# Antibody Fv substitutions at a modelled interface with phosphatidylglycerol/phosphatidylinositol transfer protein

Target, phosphatidylglycerol/phosphatidylinositol transfer protein: MYFLKAALSLALLAGSALAQSTQLTLPAPYSTLIPGDNVTVRVGMGGYPENIDVVAMVIGLAACYDSECFPPTDTMGTILYQGPYKPVSGQYYEDFTVTVPKTFIPGKAALNVINFFMVGASYQPNVQYLNETVFIASLT

Starting Fv, with heavy chain (HC) and light chain (LC) each numbered sequentially: VH: EVTLKESGPALVKPTQTLTLTCTFSGFPFNNPGIRLGWIRQPPGKALEWLANIHYTDRKRYNPSLKNRLTISKDTSKNQVVLTMTNMDPVDTATYYCARTYETRIDVWGQGTMVTVSS VL: DIQMTQSPSSLSASVGDRVTITCLASEDIFDELAWYQQKPGKAPKLLIYAADKLESGVPSRFSGSGSGTDYTLTISSLQPEDFATYYCQQGIGNIITFGGGTKVEIK

Here is the predicted structure of the unmutated complex.
Amino acid sequence: MYFLKAALSLALLAGSALAQSTQLTLPAPYSTLIPGDNVTVRVGMGGYPENIDVVAMVIGLAACYDSECFPPTDTMGTILYQGPYKPVSGQYYEDFTVTVPKTFIPGKAALNVINFFMVGASYQPNVQYLNETVFIASLT
Amino acid sequence: EVTLKESGPALVKPTQTLTLTCTFSGFPFNNPGIRLGWIRQPPGKALEWLANIHYTDRKRYNPSLKNRLTISKDTSKNQVVLTMTNMDPVDTATYYCARTYETRIDVWGQGTMVTVSS
Amino acid sequence: DIQMTQSPSSLSASVGDRVTITCLASEDIFDELAWYQQKPGKAPKLLIYAADKLESGVPSRFSGSGSGTDYTLTISSLQPEDFATYYCQQGIGNIITFGGGTKVEIK
């Protein structure tokens, strides 16, 4: 009984720490992206006290309508990357080169990330959602 | 009651390094939409943005001054610190601490005068 | 780096006049434009954000408009307390640039 209550409290604290462990650091928020161009998307995972096994990293780009963006839990938009997360040894991030679709609608957009990973020897599953606002340029 | 208070005022000799400290209060520095930073204004001239910092330690600098500026934070003291190297009399200005929400500045400090002269 | 060109650099107007200040961005800023009022010896004060949204506590005689690269601040009926310098500002990519300012003088 007592250990169950303590475990629940620890899980809530661990959840808060896990929410801060994945970072989207490139492109800069509110940057302008060009349809058809490559964009470097930098996803970092900070220090974590237990082993992390990333199962899948997903990057999406979703148009925002009437200046309103749906959260990544509702829509990821166009998937630009799905696959492993394998940063170079000694480096706490990976750079993903993704292409903005040539037909992407100009205006406000959300760059979305899903990080699905396992924590520790019990393989505790975790999903973290990130987003940032970007703008998609009009092609002349 | 959000407040930003700059250290100052300062007299600095040419070639020296300026260090300015902004102490903030009335809000937690953990909102993804907020940055803290610095803007200067030479007497009688326009505003010039210098740098900002996010609570995750991500930093942006004015490209024309990038090699002279360093911004940092001390979250235990609620402080944001700007250093600017190789000061020159043209750097004489009022320096403002500023809070940015999304792309706009919603809170300004009162400003501190920095004078650079021999 | 996005350049902001503000005009005019100064103007004189009478109380009750409609005043218009323009701001041109060197590239699309997606309505992410702010206007500030600065009185002598004081820090700037936010008036308008997102091109047309009025900051809380700002009188309704202030309004903003525009899109793309062209933006306008309008004071519908100039009051004596509106004697100030006005700045436009953009922050795309968290890199901030200001216009050169417009000094509004009351005749």

All structures and binding effects described here, however plausible, were computed rather than measured.

## 1. HC R35F and HC T103F

Combining HC R35F with HC T103F was predicted to be severely damaging. In the starting design, HC T103 in CDR-H3 lay against target Y30, and HC R35 in CDR-H1 grazed target P29. The mutant could not be placed reliably on the target. Two phenyl rings may have crowded this target loop, but their effects were not separated.

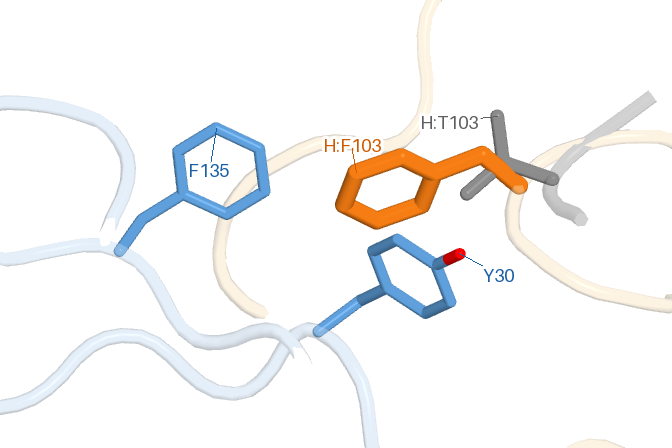
HC T103F with target Y30 and F135, showing the old side chain in gray, the new one in orange and target residues in blue. Dashes in these pictures mark polar contacts in a single prediction; some don't hold up in repeat predictions, and the text doesn't count them.

## 2. HC E102F

The HC E102F mutant was predicted to bind far more weakly than the parent. The CDR-H3 glutamate had rested against target Y30, and with phenylalanine no dependable binding mode emerged. Although aromatic rings can stack with tyrosine, this position appeared to prefer the smaller, acidic side chain.

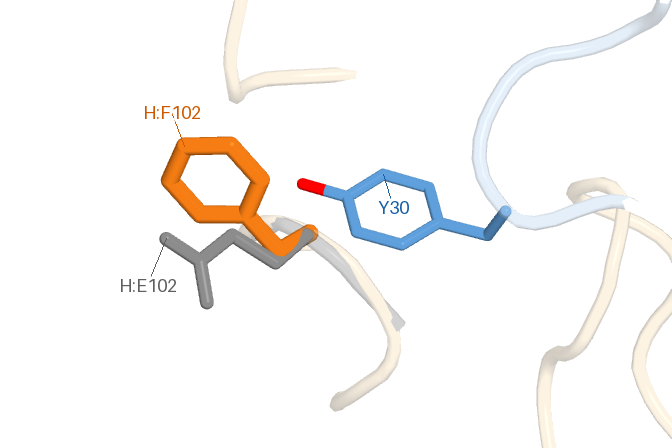
HC E102F with target Y30, the mutant superimposed on the parent's pose.

## 3. HC P32K and HC G33D

HC P32K and HC G33D together were expected to enhance affinity greatly. Neither original CDR-H1 residue had engaged the target consistently. HC D33 now formed a hydrogen bond with target Y30, while HC K32 brushed target N131. A carboxylate is a good partner for a tyrosine hydroxyl, which could explain the gain, although replacing proline and glycine may also have reshaped the loop. Both substitutions were carried forward.

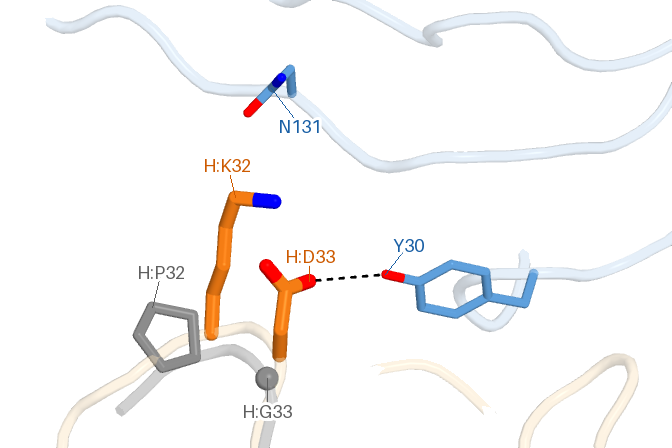
HC P32K and HC G33D with target Y30 and N131.

## 4. HC Y55I and LC G93Y

The mutant carrying HC Y55I and LC G93Y was expected to be a much weaker binder. LC G93 in CDR-L3 had shared a main-chain hydrogen bond with target Y30, whereas the tyrosine lay against target T32 and F135. HC position 55 exchanged a marginal contact with target L18 for one with T22. The Fv shifted, making new HC contacts but drawing LC F30 off target T32 and F135. The bulky tyrosine may have prevented the backbones from meeting, though HC Y55I could also have contributed.

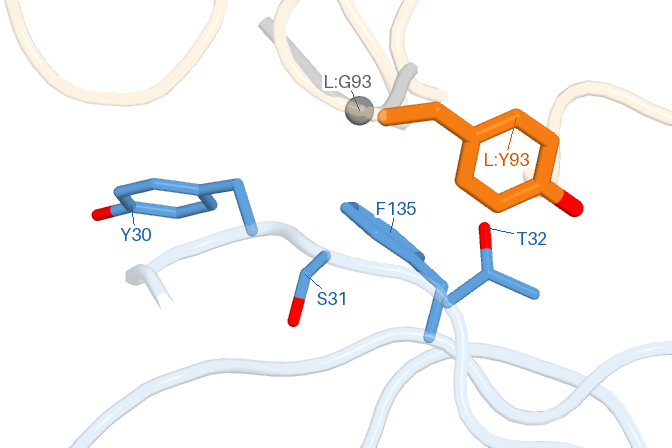
LC G93Y with target Y30, S31, T32 and F135, the parent superimposed on the new pose.

## 5. HC R58T

HC R58T was predicted to be advantageous, and this mutant became the parent. The CDR-H2 arginine had packed against T25 in a target strand, which threonine only skimmed. The reduced contact did not itself explain the gain. Removing a long, positively charged side chain beside an uncharged target residue may have lowered the cost of desolvation.

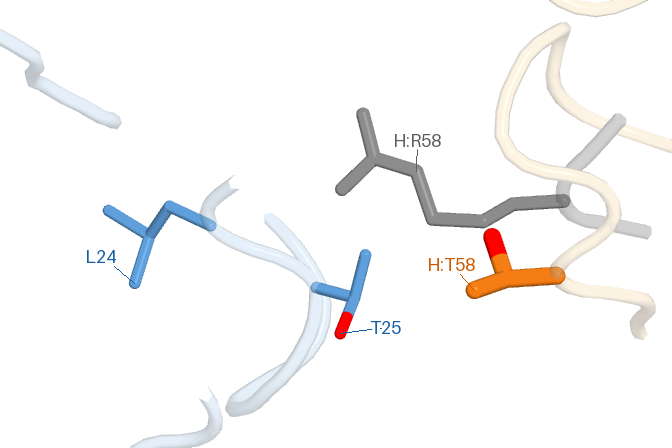
HC R58T with target L24 and T25.

## 6. HC T56S and LC N94P

Pairing HC T56S with LC N94P was predicted to be very harmful. HC T56 had rested on target Q23, but serine made only glancing contacts with target T25 and L26. LC N94 had lightly touched target A28, P29 and Y30, whereas proline grazed target T32. The Fv settled into a pose with more HC contact at target P29, losing the bond from HC D33 to target Y30 and the packing of LC F30 against target T32 and F135. Proline, which restricts the backbone and lacks an amide hydrogen, may have distorted CDR-L3, but its effect was not isolated.

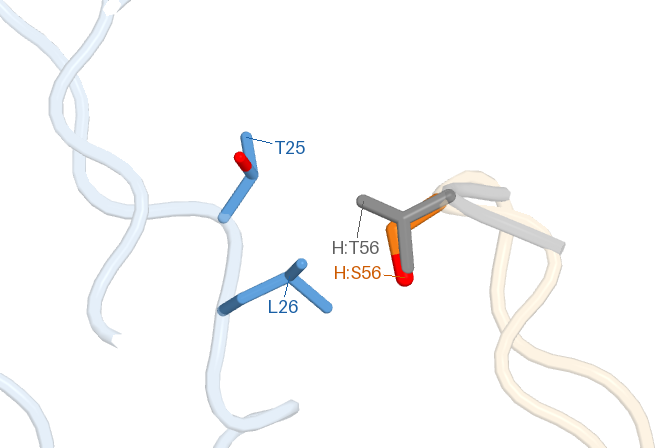
HC T56S with target T25 and L26, the parent superimposed on the new pose.

## 7. HC T56H and LC F30N

HC T56H with LC F30N was expected to reduce affinity sharply. The histidine preserved the contact with target Q23. In CDR-L1, however, LC F30 had spanned target T32, G107, F135, I136 and A137, and asparagine reached only F135. A small polar amide is a poor match for this largely nonpolar patch, making it the likelier cause, although a cost from histidine was not excluded.

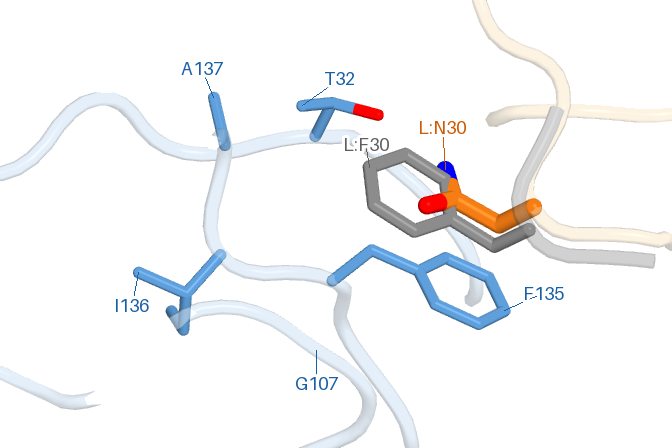
LC F30N with target T32, G107, F135, I136 and A137.

## 8. HC R60K and LC N94S

HC R60K and LC N94S were predicted to be tolerated together, with affinity essentially unchanged. The lysine kept both the positive charge and the faint contact with target A28. LC S94 replaced loose contacts along target A28 to Y30 with a hydrogen bond to the target P29 backbone. That bond brought no evident net benefit, and the parent was retained.

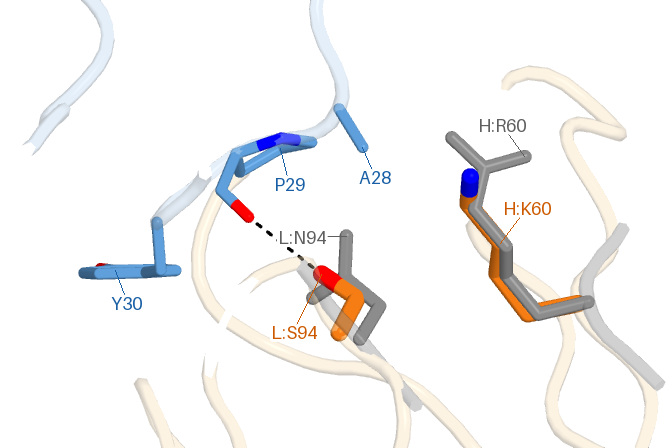
LC N94S and HC R60K with target A28, P29 and Y30.

## 9. LC F30P and LC I92V

With LC F30P and LC I92V, the Fv was predicted to bind more weakly. Proline kept contact with target G107 and F135 and added K108, but gave up T32, I136 and A137. LC V92, like isoleucine, lay against target F135. A change of pose brought LC D31 to target S67, LC E32 to target K108 and HC K32 to target P29, while HC T56 left target Q23. The compact proline ring probably replaced only part of the nonpolar surface supplied by phenylalanine.

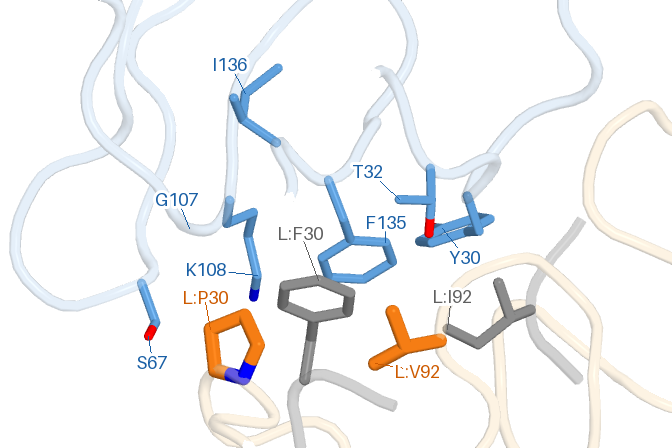
LC F30P and LC I92V with target Y30, T32, S67, G107, K108, F135 and I136.

## 10. HC T56L and HC R60F

The HC T56L and HC R60F mutant was predicted to bind more tightly and became the parent. HC L56 packed against target T25 instead of Q23, and HC F60 settled on target A28, which arginine had scarcely reached. As the Fv shifted, HC D33 and HC R35 closed against target Y30, and HC T103 met target F135. LC F30 lost contact with target T32, F135 and I136. The hydrophobic CDR-H2 side chains plausibly suited the methyl groups of target T25 and A28, although the gain belonged to the pair.

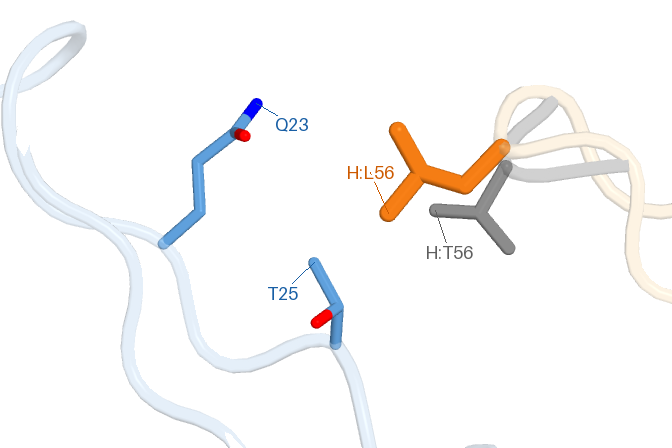
HC T56L with target Q23 and T25, the previous parent superimposed on the new pose.

## 11. HC D33I and LC N94Q

HC D33I together with LC N94Q was predicted to be highly damaging. HC D33 had both hydrogen-bonded to target Y30 and packed against it, while isoleucine hardly reached it. LC Q94 preserved the bond that asparagine made to the target P29 backbone in this parent, but not the packing against target Y30. HC R35 also withdrew from that tyrosine, and a new bond from HC K32 to the target N131 backbone did not compensate. The loss probably reflected a looser enclosure of target Y30.

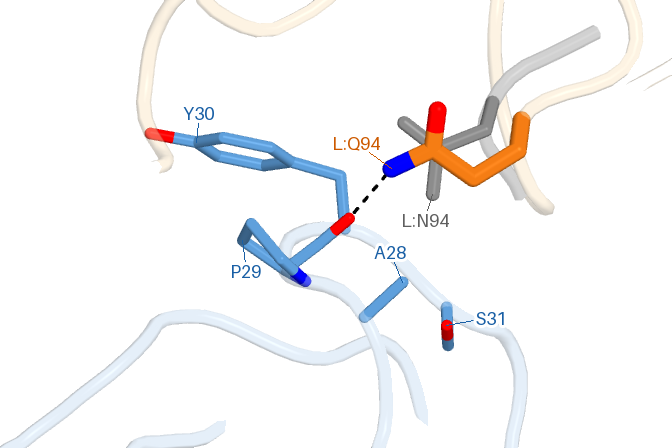
LC N94Q with target A28, P29, Y30 and S31.

## 12. HC K32Q and HC F60L

Introducing HC K32Q and HC F60L was expected to give a far weaker binder. HC K32 had loosely bordered target P29, Y30, N131 and E132, and glutamine formed a hydrogen bond to the target N131 backbone. HC L60 had no persistent contact to replace that of phenylalanine with target A28, and HC R35 no longer packed against target Y30. Loss of the ring, of a positive charge near target E132, or of both may have outweighed the new bond.

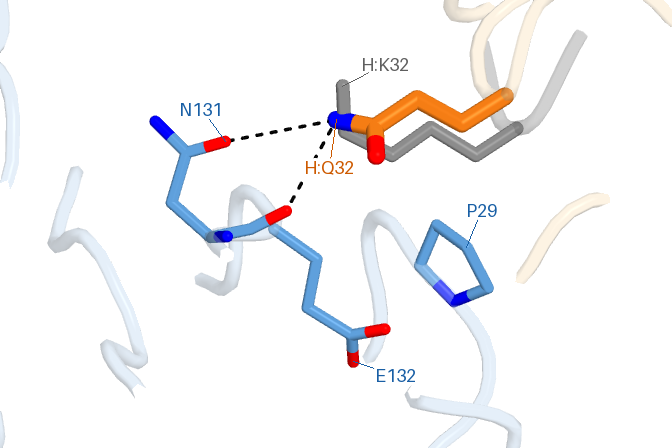
HC K32Q with target P29, N131 and E132.

## 13. HC F60M

HC F60M alone was expected to reduce affinity. Like leucine, methionine failed to hold the contact with target A28. The Fv moved so that HC L56 reached target Q23 and LC F30 regained target F135 and I136. Meanwhile, HC D33 and HC R35 lost their packing against target Y30, and HC T103 left target F135. Hydrophobicity alone thus seemed insufficient, and the rigid ring may have helped to set the parent's orientation.

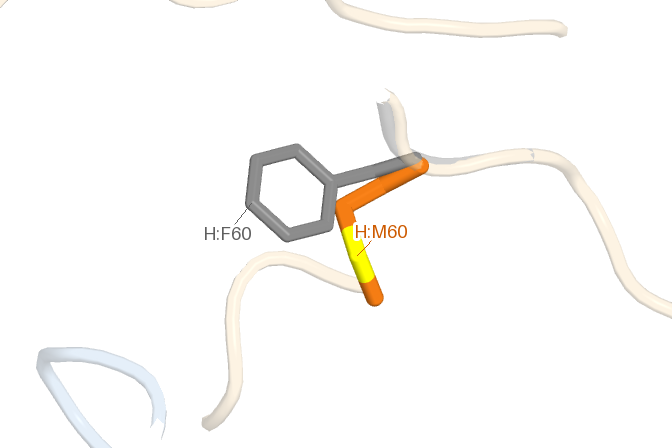
HC F60M with the parent superimposed on the new pose and no target residue near enough to be drawn.

## 14. HC E102R and LC G93A

The combination of HC E102R and LC G93A was predicted to be strongly harmful. Arginine remained against target Y30 and added a salt bridge to target E68, while alanine preserved the main-chain bond to target Y30. These local contacts did not explain the result. Elsewhere, HC L56 gained target Q23 and LC F30 gained target F135, but HC D33, R35 and T103 lost the same packing as with HC F60M. Either the charge reversal or the added methyl group may have disturbed the fit around the tyrosine.

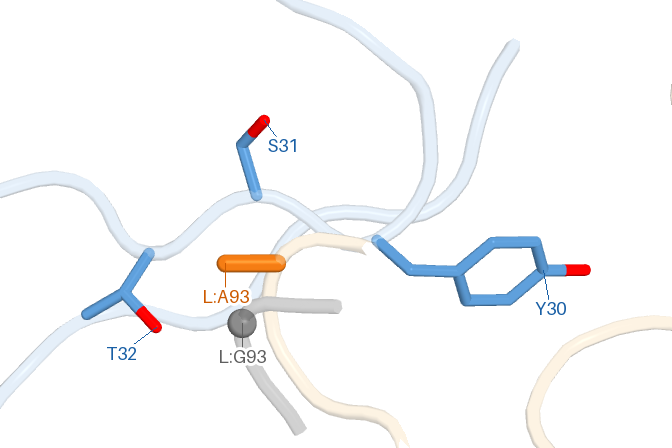
LC G93A with target Y30, S31 and T32.

## 15. HC T58Q

HC T58Q was predicted to be harmless but no improvement, and it was not kept. Threonine had only brushed target A28, whereas glutamine packed against it and hydrogen-bonded to the target T25 backbone. The cost of ordering and desolvating a longer polar side chain may have cancelled these gains.

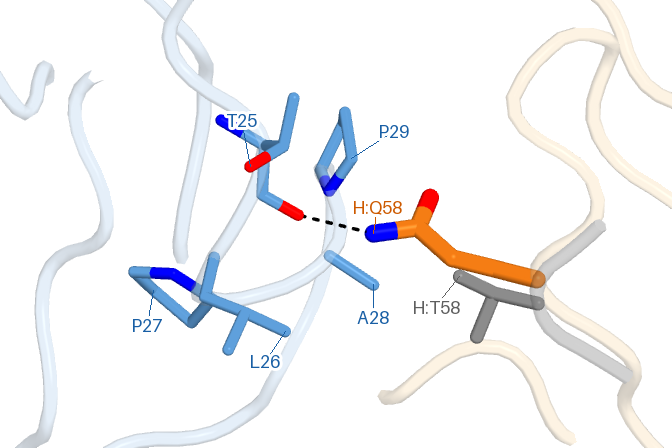
HC T58Q with target T25, L26, P27, A28 and P29.

## 16. LC I92V

LC I92V was expected to leave affinity about the same, so the parent was retained. Both branched side chains lay against target F135, suggesting that the extra carbon of isoleucine was dispensable. This pointed to LC F30P as the main liability in mutant 9, although that mutant had a different parent.

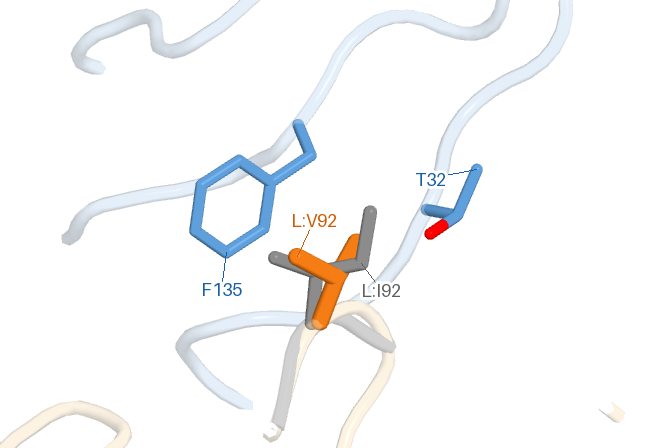
LC I92V with target T32 and F135.

## Final design and target preferences

The best design was mutant 10, which carried HC P32K, G33D, T56L, R58T and R60F with an unchanged LC. Its interface was modelled with confidence, and it was predicted to bind far more tightly than the starting Fv.

Final sequence: VH: EVTLKESGPALVKPTQTLTLTCTFSGFPFNNKDIRLGWIRQPPGKALEWLANIHYLDTKFYNPSLKNRLTISKDTSKNQVVLTMTNMDPVDTATYYCARTYETRIDVWGQGTMVTVSS VL: DIQMTQSPSSLSASVGDRVTITCLASEDIFDELAWYQQKPGKAPKLLIYAADKLESGVPSRFSGSGSGTDYTLTISSLQPEDFATYYCQQGIGNIITFGGGTKVEIK

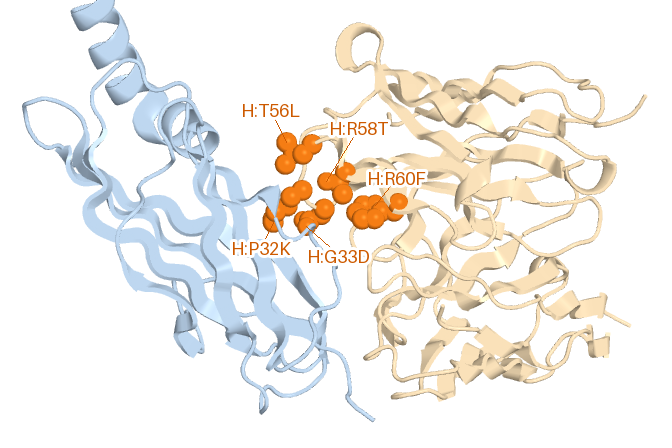
The whole final complex, with the target in pale blue, the Fv in pale orange and side chains differing from the start as orange spheres.

The predictions favored a binder that enclosed target Y30. HC D33 supplied a side-chain hydrogen-bond partner, HC R35, E102 and T103 provided packing, and LC G93 and N94 bonded to the backbone of the same target loop. Nearby, the preferred CDR-H2 had an aromatic ring at HC 60 against target A28, leucine at HC 56 against target T25, and a neutral polar residue at HC 58. On the other side, isoleucine or valine at LC 92 suited target F135, LC E32 formed a salt bridge with target K108, and the large nonpolar LC F30 covered target P106 and G107.

The predictions most directly disfavored phenylalanine at HC 102, methionine in place of the HC 60 ring, and arginine at HC 58. Paired substitutions argued less directly against hydrophobic replacements at HC 33, 35 and 103, charge reversal at HC 102, a smaller LC 30, a side chain at LC 93 and proline at LC 94. Extra hydrogen bonds or salt bridges at the periphery did not rescue mutants that loosened the modelled packing around target Y30.